User: The target is a sugar O-acetyltransferase from Lactobacillaceae, with this sequence: MINTQDIALKADARLIEQNQRLLRHLNTTRQGHAEIKQLLNEIIGRPLAEGTMIRPPFYTELGRNISIGHHVLINSNVTLSDFNFIIIGNYVEIDSGAMLLTSSFRFNRQKEPERWTAPIIIKDHVKIGSRVIIQPDVTIGENSIITAGTIVNSKVSANTIINSH
The starting minibinder is: SILEQVIEQIEQFMKVYEDNKDIYKILKKALKKVKKVKKEGGSKDDLKDLLDTLKDLKDEVKRKFNDFMVIRFFELLIFIIEEML

A model of the two together, with the target as the first chain:
Amino acid sequence: MINTQDIALKADARLIEQNQRLLRHLNTTRQGHAEIKQLLNEIIGRPLAEGTMIRPPFYTELGRNISIGHHVLINSNVTLSDFNFIIIGNYVEIDSGAMLLTSSFRFNRQKEPERWTAPIIIKDHVKIGSRVIIQPDVTIGENSIITAGTIVNSKVSANTIINSH
Amino acid sequence: SILEQVIEQIEQFMKVYEDNKDIYKILKKALKKVKKVKKEGGSKDDLKDLLDTLKDLKDEVKRKFNDFMVIRFFELLIFIIEEML
């Protein structure tokens, strides 16, 4: 059965293909700091904000569904799987290997598996530890800390420390 | 149905803008129109009117806020409705 996610993917097929070529170039070729910044600006579709840095390798689907505030650090091997929107505030740190996943599977009304998507929102001053997994439809409140290795599948209130243990 | 899924997508996206009253109101107008079209059976004339409404709302966002995420969201909705026609 065709759903709106399938229709959206059809609409974005060319953009996805272009973005994957840019990402391959970014992640497989040694480049100077200025060239890395230029490629990232093209991948995101807008200039990175003041003080914001993304360390390759970096992975996205479209790039264009990502909004990133100023003074954000995204460490190497981070995946922003932006089939739906990913909104990252200011002064956010995302450590190596973290995955923000806006797509997952659920059962439809006919009890058949279907892919679905929902946004992810990371508020200001959030710190996301190494190899954290953020699932679709999650908001992480400001000033919160998600410790390494945690899987987050529901809203996190502001000023909260979440750990996997 | 496709219109039910569009409603769900608008409701999810409104959460992103719950603190921006102006954009939230624009999204609510889109939501209200989609719900009305769904309730009335989704005729081609109603879908064309919905499409015109979505384009007007997109243009309003572009003029007033130039918010690229909201503009892109409306572009996706417009594409979905065009595929129904």
Every structure and every binding outcome discussed here comes from computation, not from an experiment. The first variant swaps I to E at position 2, Q to F at position 12 and F to A at position 68. In the start, I2 on helix 1 sits against the target's N3 and T4, Q12 on the same helix against its A118, and F68 on helix 4 against its R46. What happens?

Advisor: It is expected to be a much weaker binder, so the start remains the best design so far. The model finds no trustworthy placement, so there are no new contacts to read. A plausible cause is lost greasy surface, since E2 brings charge and A68 is small, but the three swaps can't be separated.

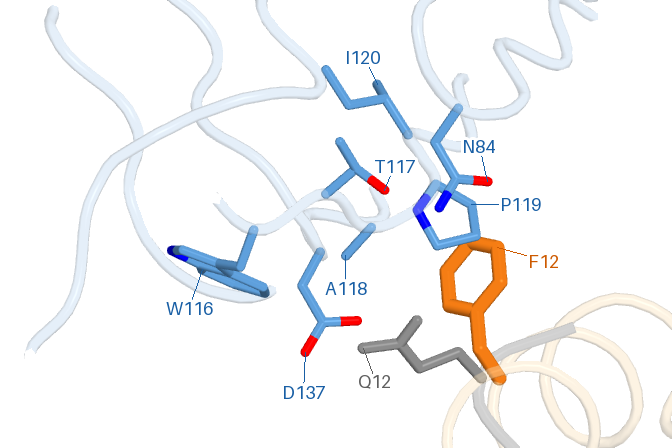
Q12F on the earlier design's pose, with the old side chain gray, the new one orange and the target's residues, including W116, A118 and P119, in blue. These views use one predicted model apiece and draw its polar contacts as dashes; the discussion ignores those that don't recur across predictions.

User: Next, V to I at position 16, F to Y at position 68 and V to A at position 70. V16, on helix 1, packs against the target's I87, P119 and I121. F68 covers R46, and V70, also on helix 4, has no steady contact.

Advisor: This variant is expected to be a much stronger binder, and all three swaps carry forward. I16 keeps the same three neighbors, Y68 covers the target's R64 as well as R46, and A70 still touches nothing steadily. Perhaps the larger side chain at 16 fills the greasy pocket better, though the gain belongs to the trio.

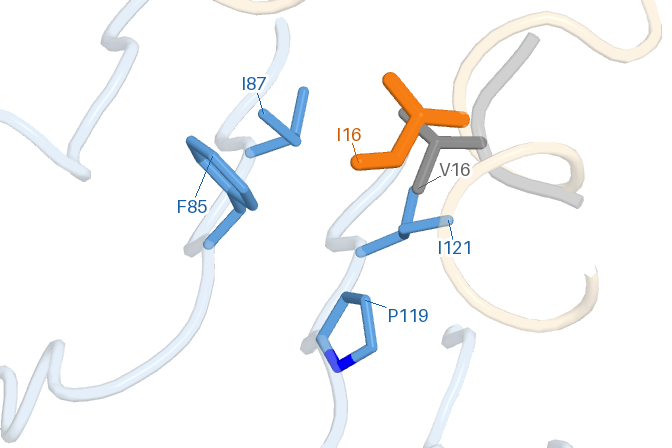
V16I beside the target's F85, I87, P119 and I121.

User: What if the best design so far takes I to Q at position 16, E to K at position 18 and I to V at position 80? I16 has its greasy trio, E18 lies in the loop after helix 1 and only grazes the target's K123, and I80 on helix 4 packs on its T4 and I7.

Advisor: The swaps are predicted to be strongly deleterious together, and none is kept. No reliable pose emerges. Q16 would put a polar group among greasy residues and K18 a positive charge near K123, so either could contribute.

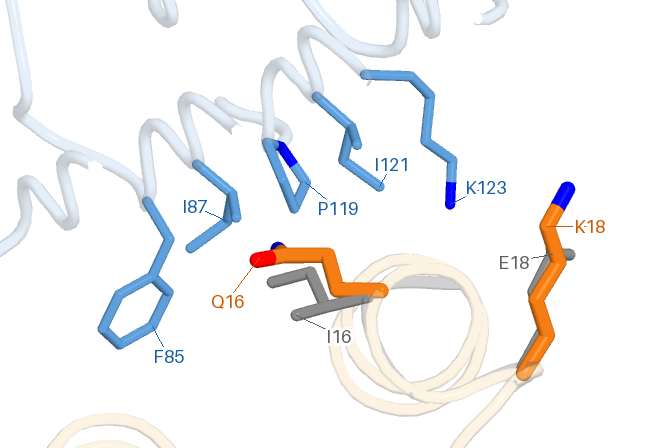
I16Q and E18K on the earlier design's pose, near the target's I87, P119, I121 and K123.

User: Now K to V at position 15 and F to D at position 79. K15 on helix 1 forms a salt bridge with the target's D137, while F79 on helix 4 lies on its I7, K10 and A11.

Advisor: A large predicted loss, so K15 and F79 stay. The model can't place this variant with confidence. V15 can't pair with D137, and D79 gives up a broad aromatic surface; these are likely reasons, but their shares are unknown.

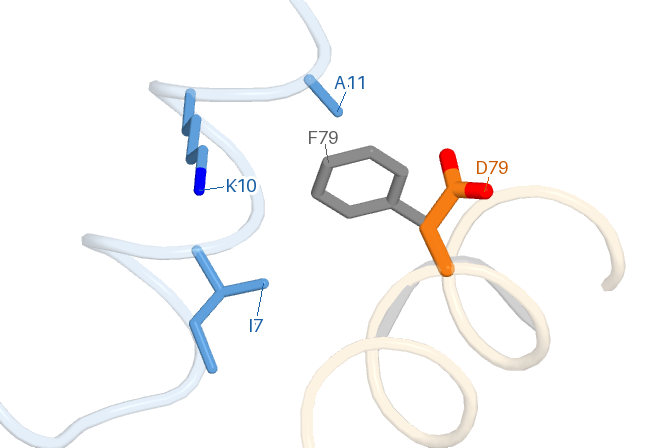
F79D on the earlier design's pose, near the target's I7, K10 and A11.

User: Two more on helix 4: L to H at position 76 and E to W at position 83. L76 makes only slight contact with the target's A11, D12 and F85. E83 packs on I7 and pairs with K10 through a salt bridge.

Advisor: This one is expected to be a much weaker binder, and the best design so far is unchanged. Its binding pose is too uncertain to interpret. W83 has no negative charge to offer K10, which may matter, but H76 arrives at the same time.

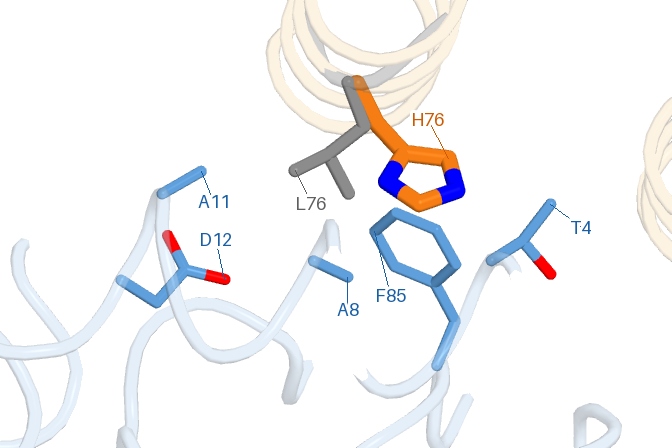
L76H on the earlier design's pose, near the target's A8, A11, D12 and F85.

User: Try Q to N at position 9, I to L at position 16 and D to A at position 19. Q9 on helix 1 hydrogen-bonds to the target's N84 and to the backbone of T117. I16 holds its greasy trio, and D19, in the loop, forms a salt bridge with K123.

Advisor: Binding is predicted to be far weaker, and the three swaps are dropped. The binder now sits differently on the target: N9 grazes G149 and I151, L16 meets L101, S104 and Q135, and A19 lies by F105, R106, F107 and P113. The backbones of L16 and A19 both hydrogen-bond to that of F105. Losing the D19 charge and the longer Q9 side chain may loosen the original pose, but that is a guess.

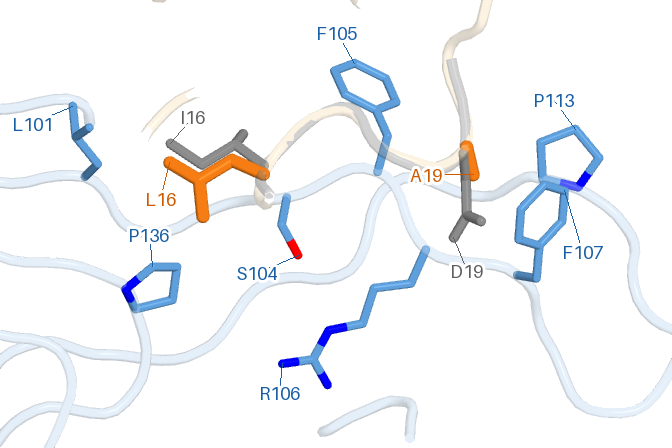
I16L and D19A in the new pose, with the old binder laid over it, near the target's L101, F105, R106 and P113.

User: Then F to L at position 13 and F to L at position 79. F13 on helix 1 packs on the target's F85, and F79 on I7, K10 and A11. Is leucine greasy enough?

Advisor: Apparently not here: the pair is predicted to be strongly deleterious, and both phenylalanines stay. L13 still packs on F85, but L79 only brushes I7 and A11. Elsewhere, Q9 trades its hydrogen bond with N84 for one with T4, and M69 loses N65. Leucine's smaller, non-aromatic side chain probably covers less at 79.

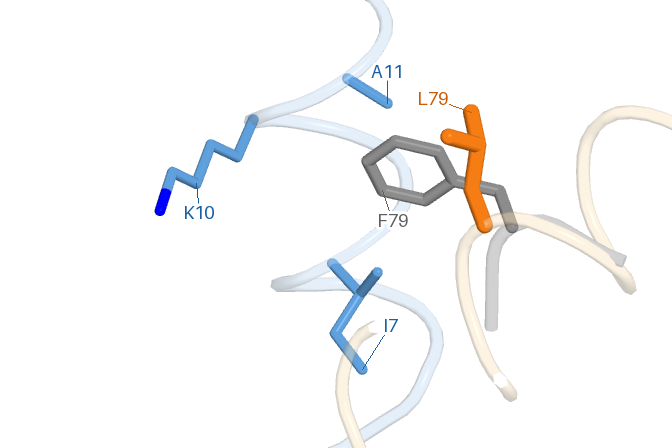
F79L beside the target's I7, K10 and A11.

User: What about I to T at position 16 with M to F at position 69? I16 still has I87, P119 and I121; M69 on helix 4 packs on the target's N65, I66, S67 and F85.

Advisor: A large loss is predicted, and neither swap is adopted. The computed complex is not dependable enough to show contacts. T16 is smaller and more polar than isoleucine, a likely handicap in a greasy spot, while the effect of F69 remains unclear.

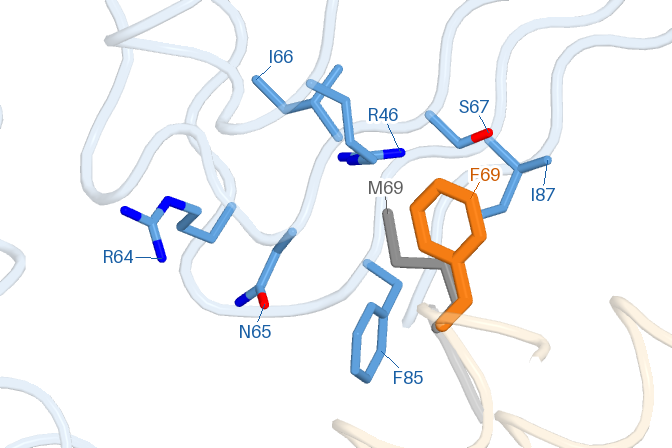
M69F on the earlier design's pose, near the target's N65, S67, F85 and I87.

User: Back to helix 1: Q to S at position 9 and Q to E at position 12. Q9 has its hydrogen bonds to N84 and the T117 backbone, and Q12 packs on the target's A118 and P119.

Advisor: The variant is expected to be a weaker binder, though not drastically so, and the glutamines remain. S9 has no steady contact, whereas E12 keeps both of its neighbors. Serine is probably too short to replace Q9's hydrogen bonds, but a cost from the new charge at 12 can't be excluded.

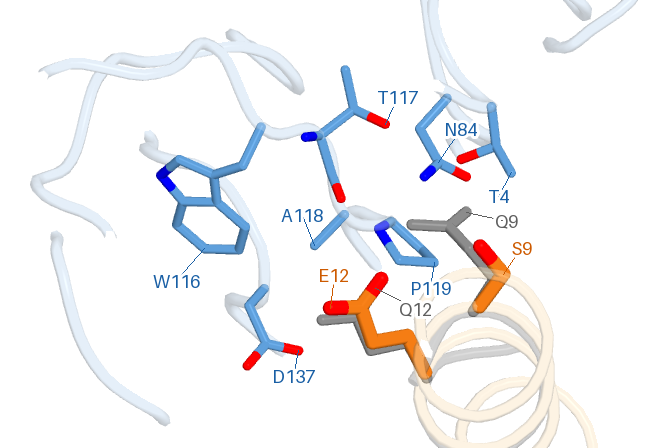
Q9S and Q12E near the target's N84, T117, A118 and P119.

User: Now three swaps: Q to H at position 12, M to I at position 69 and L to I at position 76. Q12 rests on A118 and P119, M69 on N65, I66, S67 and F85, and L76 lightly on A11, D12 and F85.

Advisor: Together they are predicted to be strongly deleterious, so the best design so far stands. Without a credible pose, the contacts give no explanation, and nothing shows which swap is responsible.

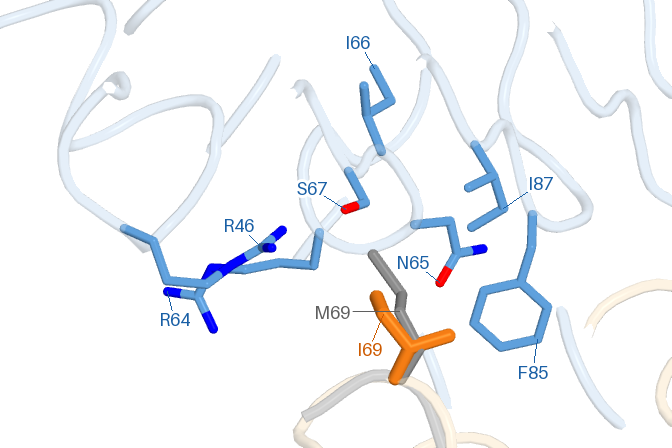
M69I on the earlier design's pose, near the target's N65, S67, F85 and I87.

User: Does M to I at position 69 fare the same with E to L at position 75? M69 has the contacts just described, and E75, on helix 4, has no steady one.

Advisor: No, this pair is predicted to be beneficial, a plain gain, and both swaps carry forward. I69 packs on N65, S67, F85 and I87, giving up I66, and L75 still makes no steady contact. A compact greasy side chain seems to suit this patch, though L75 may share the credit. M69I alone therefore need not explain the previous loss.

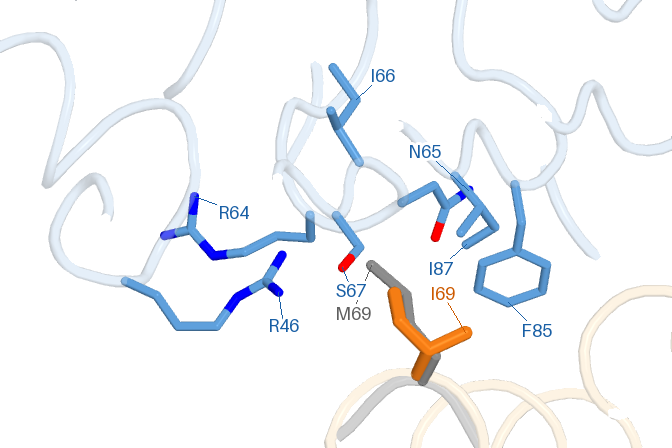
M69I beside the target's N65, S67, F85 and I87.

User: F to L at position 13 returns, this time with I to H at position 80. F13 packs on F85, and I80 on the target's T4 and I7.

Advisor: A much weaker binder is expected, and both swaps are rejected. L13 keeps F85, but H80 keeps only I7. Nearby, Q5 loses its packing on T4 and its hydrogen bonds to that residue, while Y68 gains one to the backbone of R64. Histidine's polarity probably suits the greasy T4 and I7 side poorly.

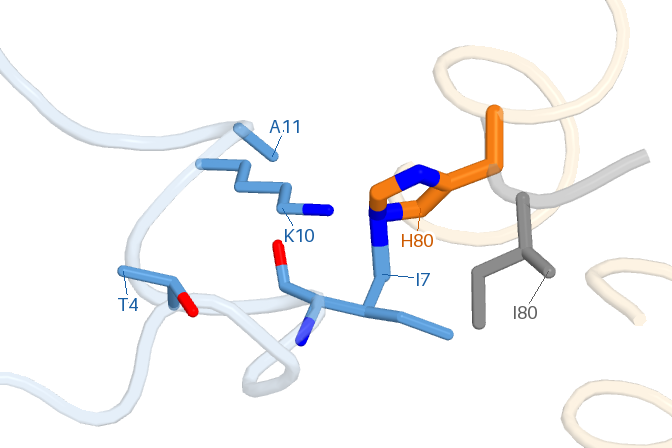
I80H beside the target's T4, I7, K10 and A11.

User: Next come F to Y at position 13, L to Q at position 76 and E to A at position 83. F13 sits on F85, L76 lightly touches A8, A11, D12 and F85, and E83 packs on I7 and pairs with K10.

Advisor: That is another large predicted loss, and the best design so far keeps all three residues. The model gives no firm pose. A83 can't form the salt bridge with K10, and Q76 is more polar than leucine; both are possible causes.

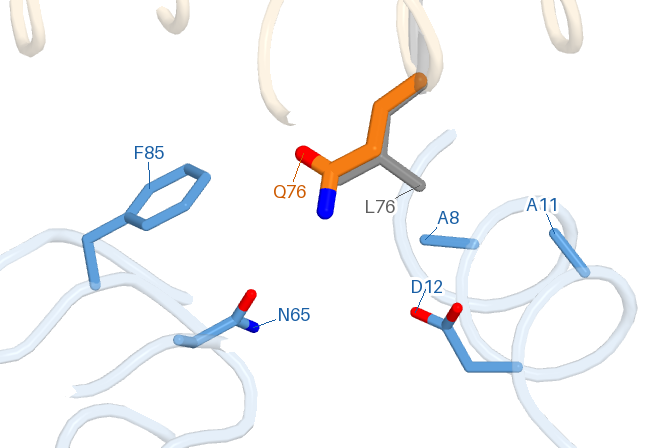
L76Q on the earlier design's pose, near the target's A8, A11, D12 and F85.

User: Consider E to K at position 8 and F to Y at position 73. E8 on helix 1 forms a salt bridge with the target's R106, and F73 on helix 4 packs on F85.

Advisor: The pair is predicted to be deleterious, a plain loss, and goes no further. K8 has no steady contact, while Y73 still packs on F85. Q9 swaps its bonds to N84 and T117 for one to T4, Q12 loses A118, and I16 gains F85. The likeliest reason is that K8 and R106, both positive, repel.

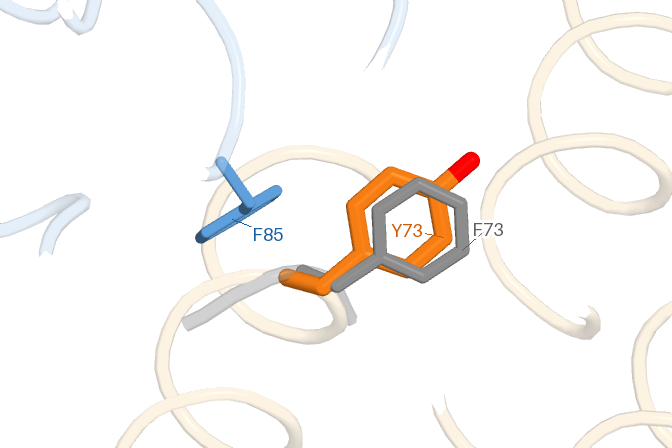
F73Y beside the target's F85.

User: And Q to L at position 12 with K to E at position 28? Q12 packs on A118 and P119; K28, on helix 2, has no steady contact.

Advisor: This variant is expected to be a stronger binder by a plain margin, and both swaps are kept. L12 packs on A118 but no longer on P119, I16 adds F85, and E28 still touches nothing steadily. Leucine's greasy side chain probably suits A118, though K28E isn't ruled out as a contributor.

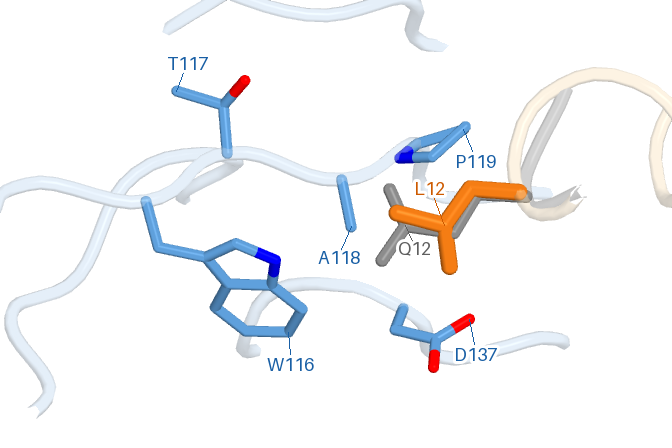
Q12L near the target's W116, A118 and P119.

User: Which design finishes best, and what does this target want?

Advisor: The best is this last one, predicted to bind far better than the start. It carries Q12L, V16I, K28E, F68Y, M69I, V70A and E75L: SILEQVIEQIELFMKIYEDNKDIYKILEKALKKVKKVKKEGGSKDDLKDLLDTLKDLKDEVKRKFNDYIAIRFFLLLIFIIEEML

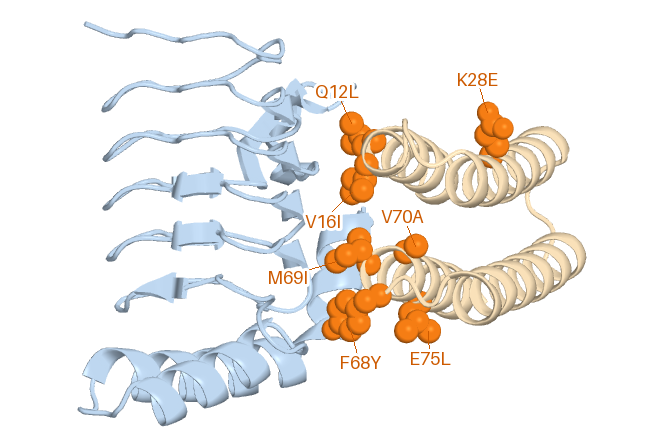
The whole final complex, with the target pale blue, the binder pale orange and the side chains that differ from the start as orange spheres.

The predictions favor greasy side chains in the middle of the interface. I2, F79 and I80 cover the target's T4, I7 and A11 side; F13, I69 and F73 gather on F85; I16 lies on F85, I87, P119 and I121; and L12 meets A118. At 16, isoleucine is favored, while Q, L and T all appear in losing variants. At 13 and 79, keep phenylalanine. At 68, an aromatic that covers R46 and R64 looks better than alanine.

Around this core, charges should oppose the target's: E8 to R106, K15 to D137, D19 to K123, R72 to D12 and E83 to K10. Q9 should keep its length for N84 and T117. Avoid polar swaps in the greasy patches, and avoid removing or reversing the paired charges. Since every variant combined swaps, these are leanings for each position, not proofs.